The target was an integrase catalytic domain-containing protein from Phytoplasma: MQYYTEEMILNRQFLNLAKNMKATRPHQILCGGITEVYYQDKVLYVSVVLDTYSRKILAYYVSDYEGAPLIIDTIDKLNVFENDCIFHSYLKFPYYKLDVEEILETKNLIQSFEDRQGIQKGKSSPCTYLTSFFSSFKCECIYYGIPNPRTISKKVMIEAICKYMSYYNLERMHSSLNYATPDAFEKNILKS

The starting design was a 64-residue minibinder: RVRLTKRAREKLRALQREMAPRINAPQASGKEVTAAEYLAAYLRDSDDPTDRQIYAFLRDLQAP

Predicted complex (target, then binder):
């Protein structure tokens, strides 16, 4: 047993409960992820929880620390869901930590992990929604939105990120949502 | 549709730990069955009320 790699041990404990599934309603399948943002030769970590149905960012947190505390601080911003909801992520640090499992339980979230080898060709995964979001975020907020990354202060960078999250949810239209914003798309379904 | 009880959520996690070695085994080449489908099939004929809740949850995830 002591000769097993961490990855082999983790693969024997966790499952992908969301493979080939597409959310049919809000708050059914969520995806969590972390990306890095660089400024002044330093790093900020941006942790998000995305609803794969509406593409809405339900919670986010920006910090200069990583690990389970970052995920806990992010998940703590979520409301407790009325129905059981899948929380999907890549099978990697820090999502598999016990502290993360515990905070997810307090929010009625059932943890699911992407296959170790990633998304198979021609197969759907909640992680693709997150990848798409981070691509838009990096391009629009960071690459084109921050003219002076080498001199910007931490405070101003965080403010820009926060402003982008609001813009993304409330103003950014998506062709995949019939040109609705994520917030509008979510609200129409919840009202019906 | 039906919210899982705390007992059902705990049992689902326990089933994941128990079944993951079998479901994730490398020798399952050509396998078309997802983990959710495997667990649902495993629970399909159980009369246990907790298993019925878990089964319903797994089937709802797989609904078109």
């Amino acid at each position: 047993m002591q000769y097993y790699t961490e990855e082999m041990i983790l693969n024997r404990q966790f499952l992908n409960l969301a493979k080939n599934m597409k959310a049919t309603r809000p708050h059914q399948i969520l995806c969590g992820g972390i990306t890095e943002v660089y400024y002044q030769d330093k790093v900020l970590y941006v942790s998000v929880v995305l609803d794969t149905y509406s593409r809405k960012i339900l919670a986010y947190y920006v910090s200069d620390y990583e690990g389970a505390p970052l995920i806990i601080d992010t998940i703590d911003k979520l409301n407790v869901f009325e129905n059981d909801c899948i929380f999907h992520s890549y099978l990697k640090f820090p999502y598999y930590k016990l502290d993360v499992e515990e905070i997810l339980e307090t929010k009625n979230l059932i943890q699911s992990f992407e296959d170790r080898q990633g998304i198979q060709k021609g197969k759907s995964s909640p992680c693709t929604y997150l990848t798409s979001f981070f691509s838009s975020f990096k391009c629009e907020c960071i690459y084109y939105g921050i003219p002076n990354p080498r001199t910007i202060s931490k405070k101003v960078m965080i403010e820009a990120i926060c402003k982008y999250m609001s813009y993304y949810n409330l103003e950014r239209m998506h062709s995949s949502l019939n040109y609705a914003t994520p917030d509008a798309f979510e609200k129409n379904i919840l009202k019906s | 549709r039906v919210r899982l009880t705390k007992r059902a959520r705990e049992k689902l996690r326990a089933l994941q730990r128990e079944m993951a070695p079998r479901i994730n085994a490398p020798q399952a080449s050509g396998k078309e069955v997802t983990a959710a489908e495997y667990l649902a099939a495993y629970l399909r004929d159980s009369d246990d009320p907790t298993d019925r809740q878990i089964y319903a949850f797994l089937r709802d995830l797989q609904a078109p």

The site combined hydrophobic target residues, including L15, M21, I86 and I110, with charged ones such as R12, R25, D84 and E101. The binder met it mainly through its opening loop and its first and third helices. All structures and binding effects described here were computed, not measured. Each step mutated the working design, meaning the best one found so far.

The first step changed R to K at position 3 and Q to M at position 62. In the opening loop, R3 had hydrogen-bonded to the target backbone at F81 and E82, while Q62, in the third helix, had grazed target M21. The takeaway was that predicted binding improved, and both mutations were kept. K3 made only glancing contacts, but M62 settled against M21, and binder L61 reached target I29. Better hydrophobic contact may have outweighed the lost hydrogen bonds, though neither mutation was tested alone.

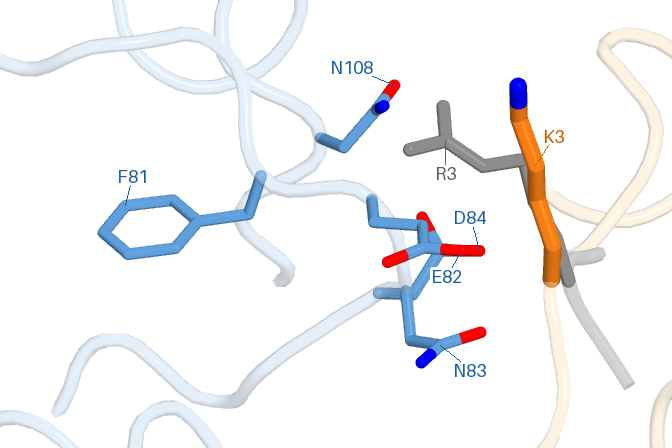
R to K at position 3, with the old side chain gray, the new one orange, and target F81, E82, N83, D84 and N108 blue. Here and below, any dashes link polar atoms that lie close in one sampled model; the text goes by what most predictions agree on, which may be fewer bonds.

The second step changed A to E at position 35, in the second helix, where alanine had rested on target L15. With this mutation, the binder's modelled hold loosened sharply, and it was dropped. The variant could not be placed reliably on the target. A larger, charged side chain probably suited the leucine surface poorly.

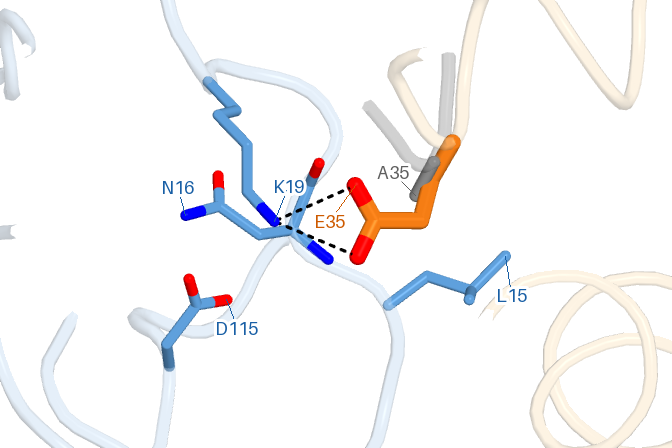
A to E at position 35, near target L15, N16, K19 and D115.

The third step changed L to E at position 4 and R to H at position 9. L4 had hydrogen-bonded through its backbone to target D84, and R9, in the first helix, had formed a salt bridge with the same aspartate. The computed outcome was a loss of binding, so neither was kept. E4 had no stable contact, and H9 hydrogen-bonded to target D84 and N108 without the salt bridge. Adding an acid and removing a positive charge likely disfavored this acidic patch.

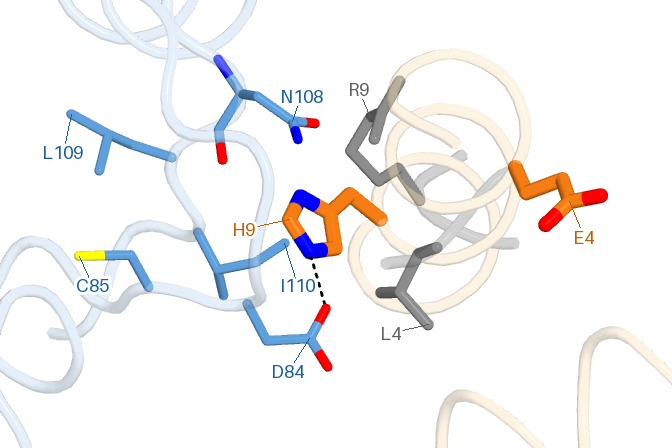
L to E at position 4 and R to H at position 9, near target D84, N108 and I110.

The fourth step changed L to A at position 12 and R to F at position 13, both in the first helix. L12 had touched target I110, and R13 had bonded to target E101 and the Q13 backbone. Predicted binding fell far below that of the working design, which stayed in place. No reliable bound arrangement emerged. Lost hydrophobic bulk, lost polar bonds or both could have been responsible.

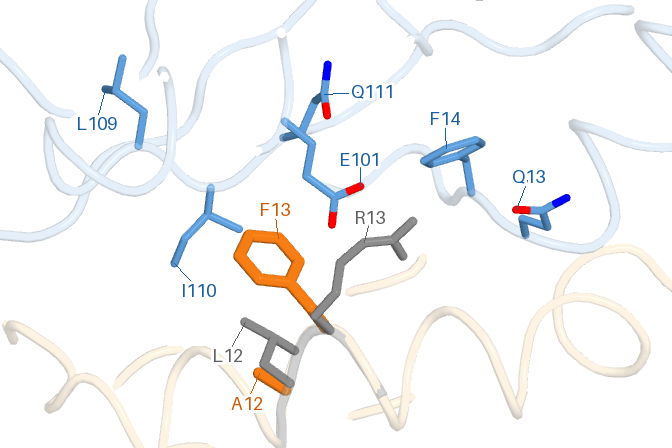
L to A at position 12 and R to F at position 13, overlaid on the earlier design's pose near target Q13, F14, E101 and I110.

The fifth step examined N to F at position 24, where the first-helix asparagine had hydrogen-bonded to the target backbone at N11 and F14. Expected binding was greatly diminished, and the mutation was discarded. F24 lay against target Q13 and L15, but a phenyl ring cannot replace an amide's hydrogen bonds, which probably mattered more.

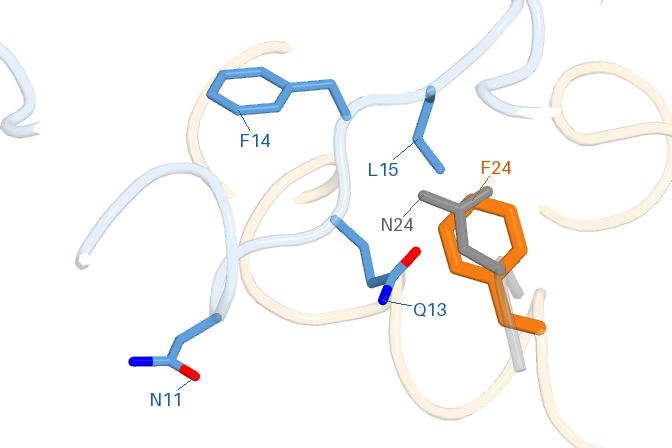
N to F at position 24, near target N11, Q13, F14 and L15.

The sixth step changed L to M at position 4, where leucine had leaned on target D84. Predicted binding improved, and M4 joined the working design. It kept the backbone hydrogen bond to D84 and also reached target I110, while binder R9 gained a salt bridge to target E105. Methionine's longer, flexible side chain plausibly gave better access to the hydrophobic surface.

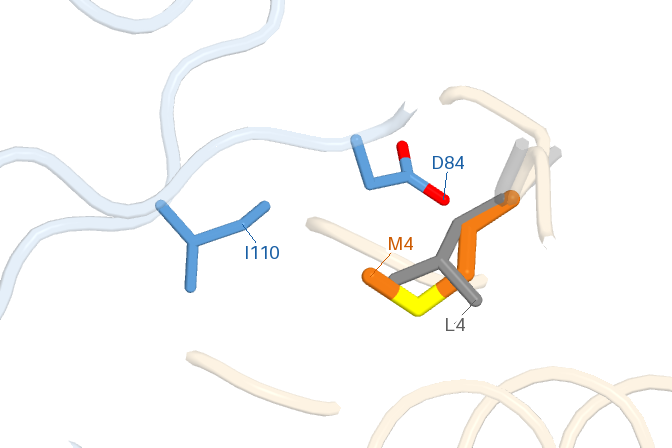
L to M at position 4, near target D84 and I110.

The seventh step changed R to G at position 1 and R to D at position 17. R1 had sat against the similarly charged target R25, and R17, in the first helix, had paired with target E101. With these mutations, the modelled hold tightened, and both were carried forward. G1 only brushed the target, while D17 contacted target R12 and hydrogen-bonded to the Q13 backbone. Less positive charge near target arginines may have helped, but the two effects were not separated.

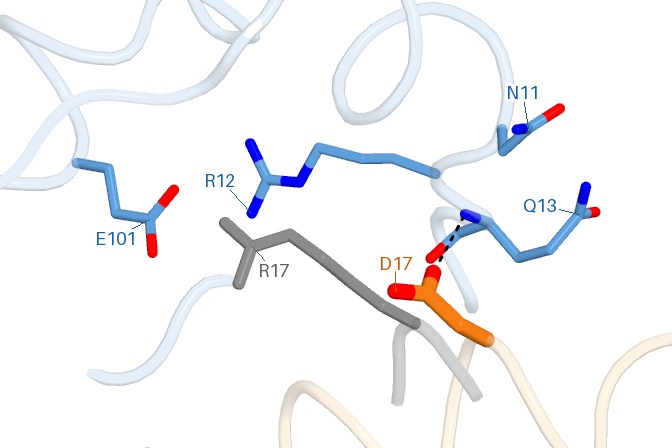
R to D at position 17, near target N11, R12, Q13 and E101.

The eighth step tried A to E at position 35 on this updated design, where alanine still touched target L15. The outcome was a predicted loss of binding, and alanine stayed. E35 kept the L15 contact and formed a salt bridge with target K19, but also approached the negative target D115. The new pairing apparently did not repay the cost of placing a charge here.

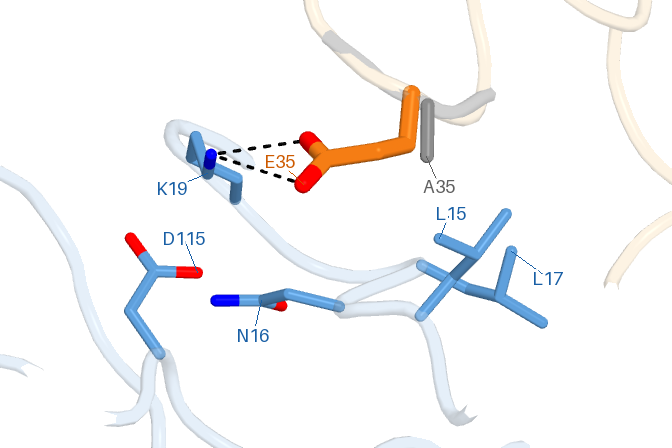
A to E at position 35, near target L15, K19 and D115.

The ninth step combined M to Q at position 19 with A to E at position 35. M19, in the first helix, had made no lasting target contact, and A35 had met target L15. Computed binding showed a large loss relative to the working design, and the pair was rejected. Q19 stayed off the target, while E35 touched target L15 and N16. The loss exceeded that from E35 alone, hinting that M19 supported the binder's own structure.

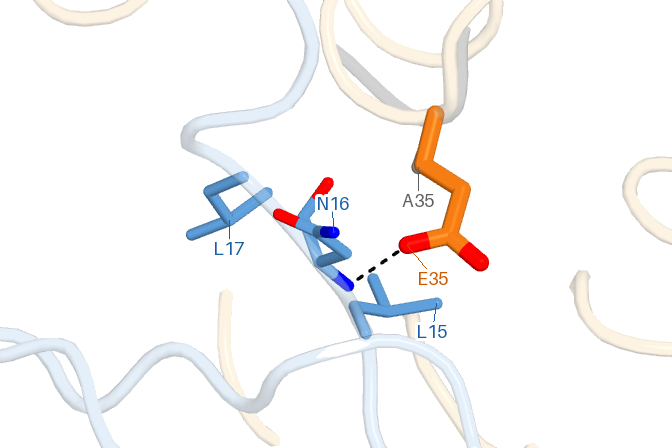
A to E at position 35, near target L15, N16 and L17.

The tenth step examined R to S at position 7, a first-helix site without a consistent target partner. Predicted binding was essentially unaffected, and R7 remained. Serine found no partner either, as expected for a position outside the interface.

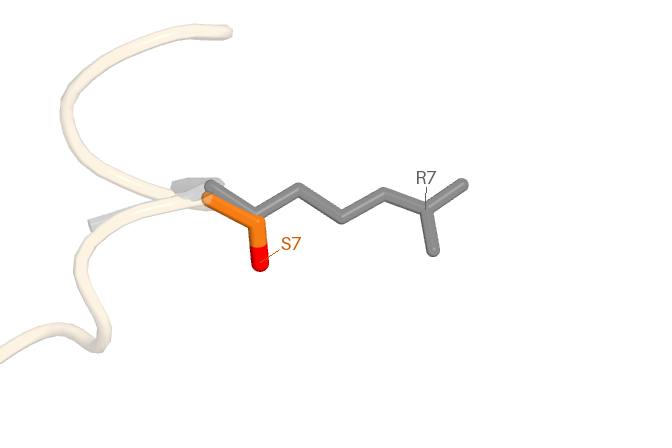
R to S at position 7, with no target residue close enough to draw.

The eleventh step paired A to E at position 35 with D to T at position 47. A35 had lain against target L15, whereas D47, in a loop, had no regular target contact. Predicted binding deteriorated greatly, and neither was adopted. E35 still touched L15 and T47 gained no partner, so the contacts did not explain why this fared worse than E35 alone.

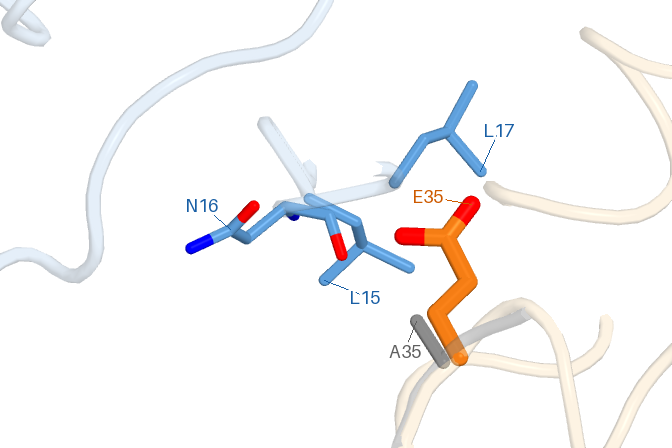
A to E at position 35, beside target L15, N16 and L17.

The twelfth step changed D to R at position 17 and E to D at position 32. D17 had engaged target R12 and Q13, and the loop residue E32 had formed a salt bridge with target K19. The modelled hold was about unchanged, so the working design stood. R17 only skimmed the target and the shorter D32 lost the bridge, but binder R9 regained its pairing with target E105, perhaps compensating. This cautioned against crediting D17 alone for the earlier gain.

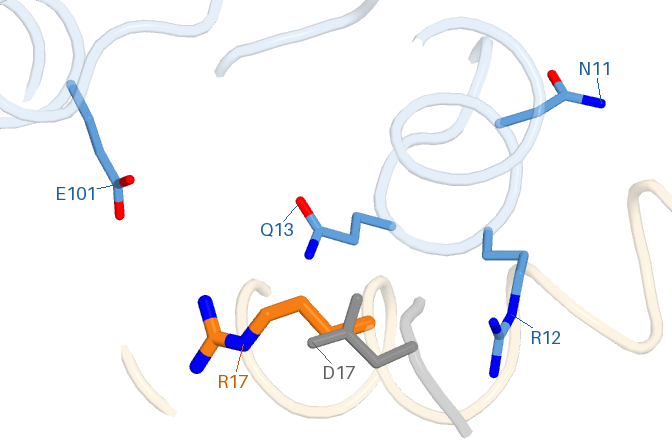
D to R at position 17, near target N11, R12, Q13 and E101.

The thirteenth step changed R to W at position 13. The arginine had hydrogen-bonded to the target's Q13 backbone while lying near the positive target R12. The outcome was a large predicted loss of binding, and R13 was retained. W13 made little contact, and binder Q16 and D17 also lost their bonds to the target backbone. The bulky ring likely disturbed this polar network.

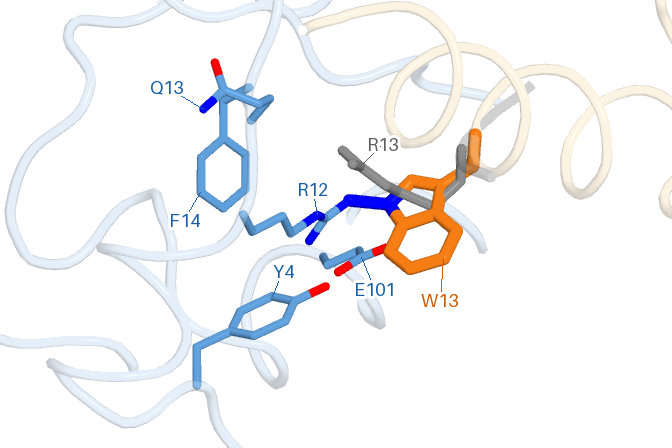
R to W at position 13, near target R12, Q13, F14 and E101.

The fourteenth step changed A to S at position 35, the alanine facing target L15. Computed binding was roughly level with the working design, which kept alanine. Serine preserved the L15 contact, suggesting that a small, uncharged side chain fitted even when polar.

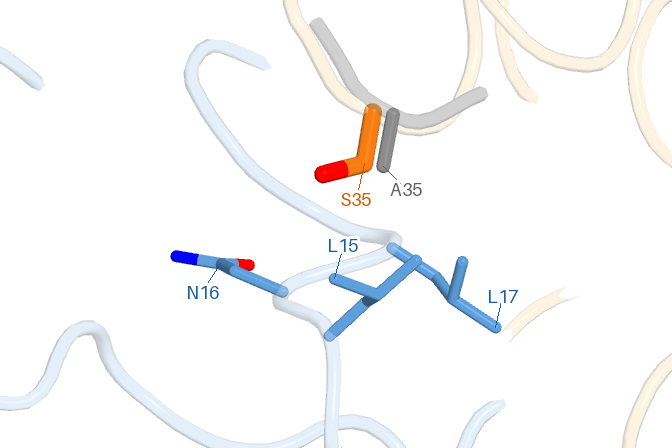
A to S at position 35, near target L15, N16 and L17.

The fifteenth step examined K to Y at position 3, where lysine had lightly touched target E82, N83, D84 and N108. Expected binding was diminished, and K3 stayed. Tyrosine rested on N108 but removed a positive charge that had probably complemented the nearby acids.

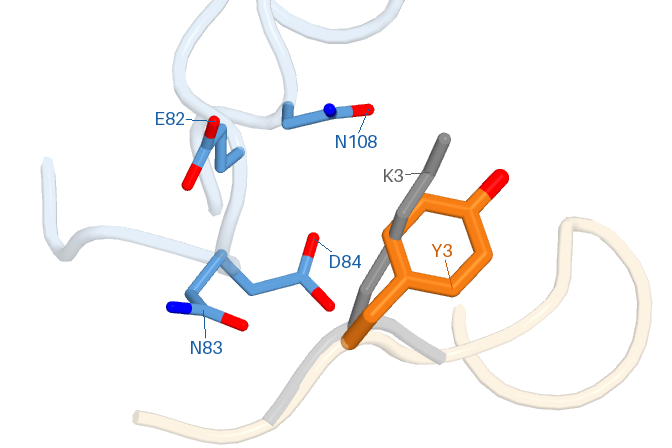
K to Y at position 3, near target E82, N83, D84 and N108.

The best design overall carried G1, K3, M4, D17 and M62, and was predicted to bind far better than the start: GVKMTKRAREKLRALQDEMAPRINAPQASGKEVTAAEYLAAYLRDSDDPTDRQIYAFLRDLMAP

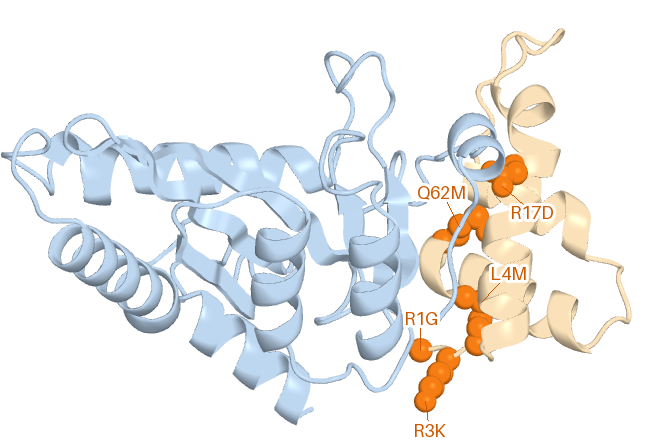
The whole final complex, with the target pale blue, the binder pale orange and side chains that differ from the start as orange spheres.

Taken together, the predictions favored hydrophobic contacts surrounded by polar bonds. Binder M4 and F57 covered target I110, while binder L61 and M62 covered target M21, although positions 57 and 61 were never varied. Near the target's acidic loop, the models appeared to prefer positive side chains at binder positions 3 and 9. Along the target backbone from N11 to L15, they favored hydrogen-bonding groups, particularly binder R13 and N24, although N24's bonds were not evident in the final model. Position 17 seemed more tolerant. Against target L15, binder position 35 did best with a small, uncharged residue such as alanine or serine. The choices to avoid, by these predictions, were glutamate at 35, aromatic rings at 3, 13 and 24, and glutamate at 4 combined with histidine at 9.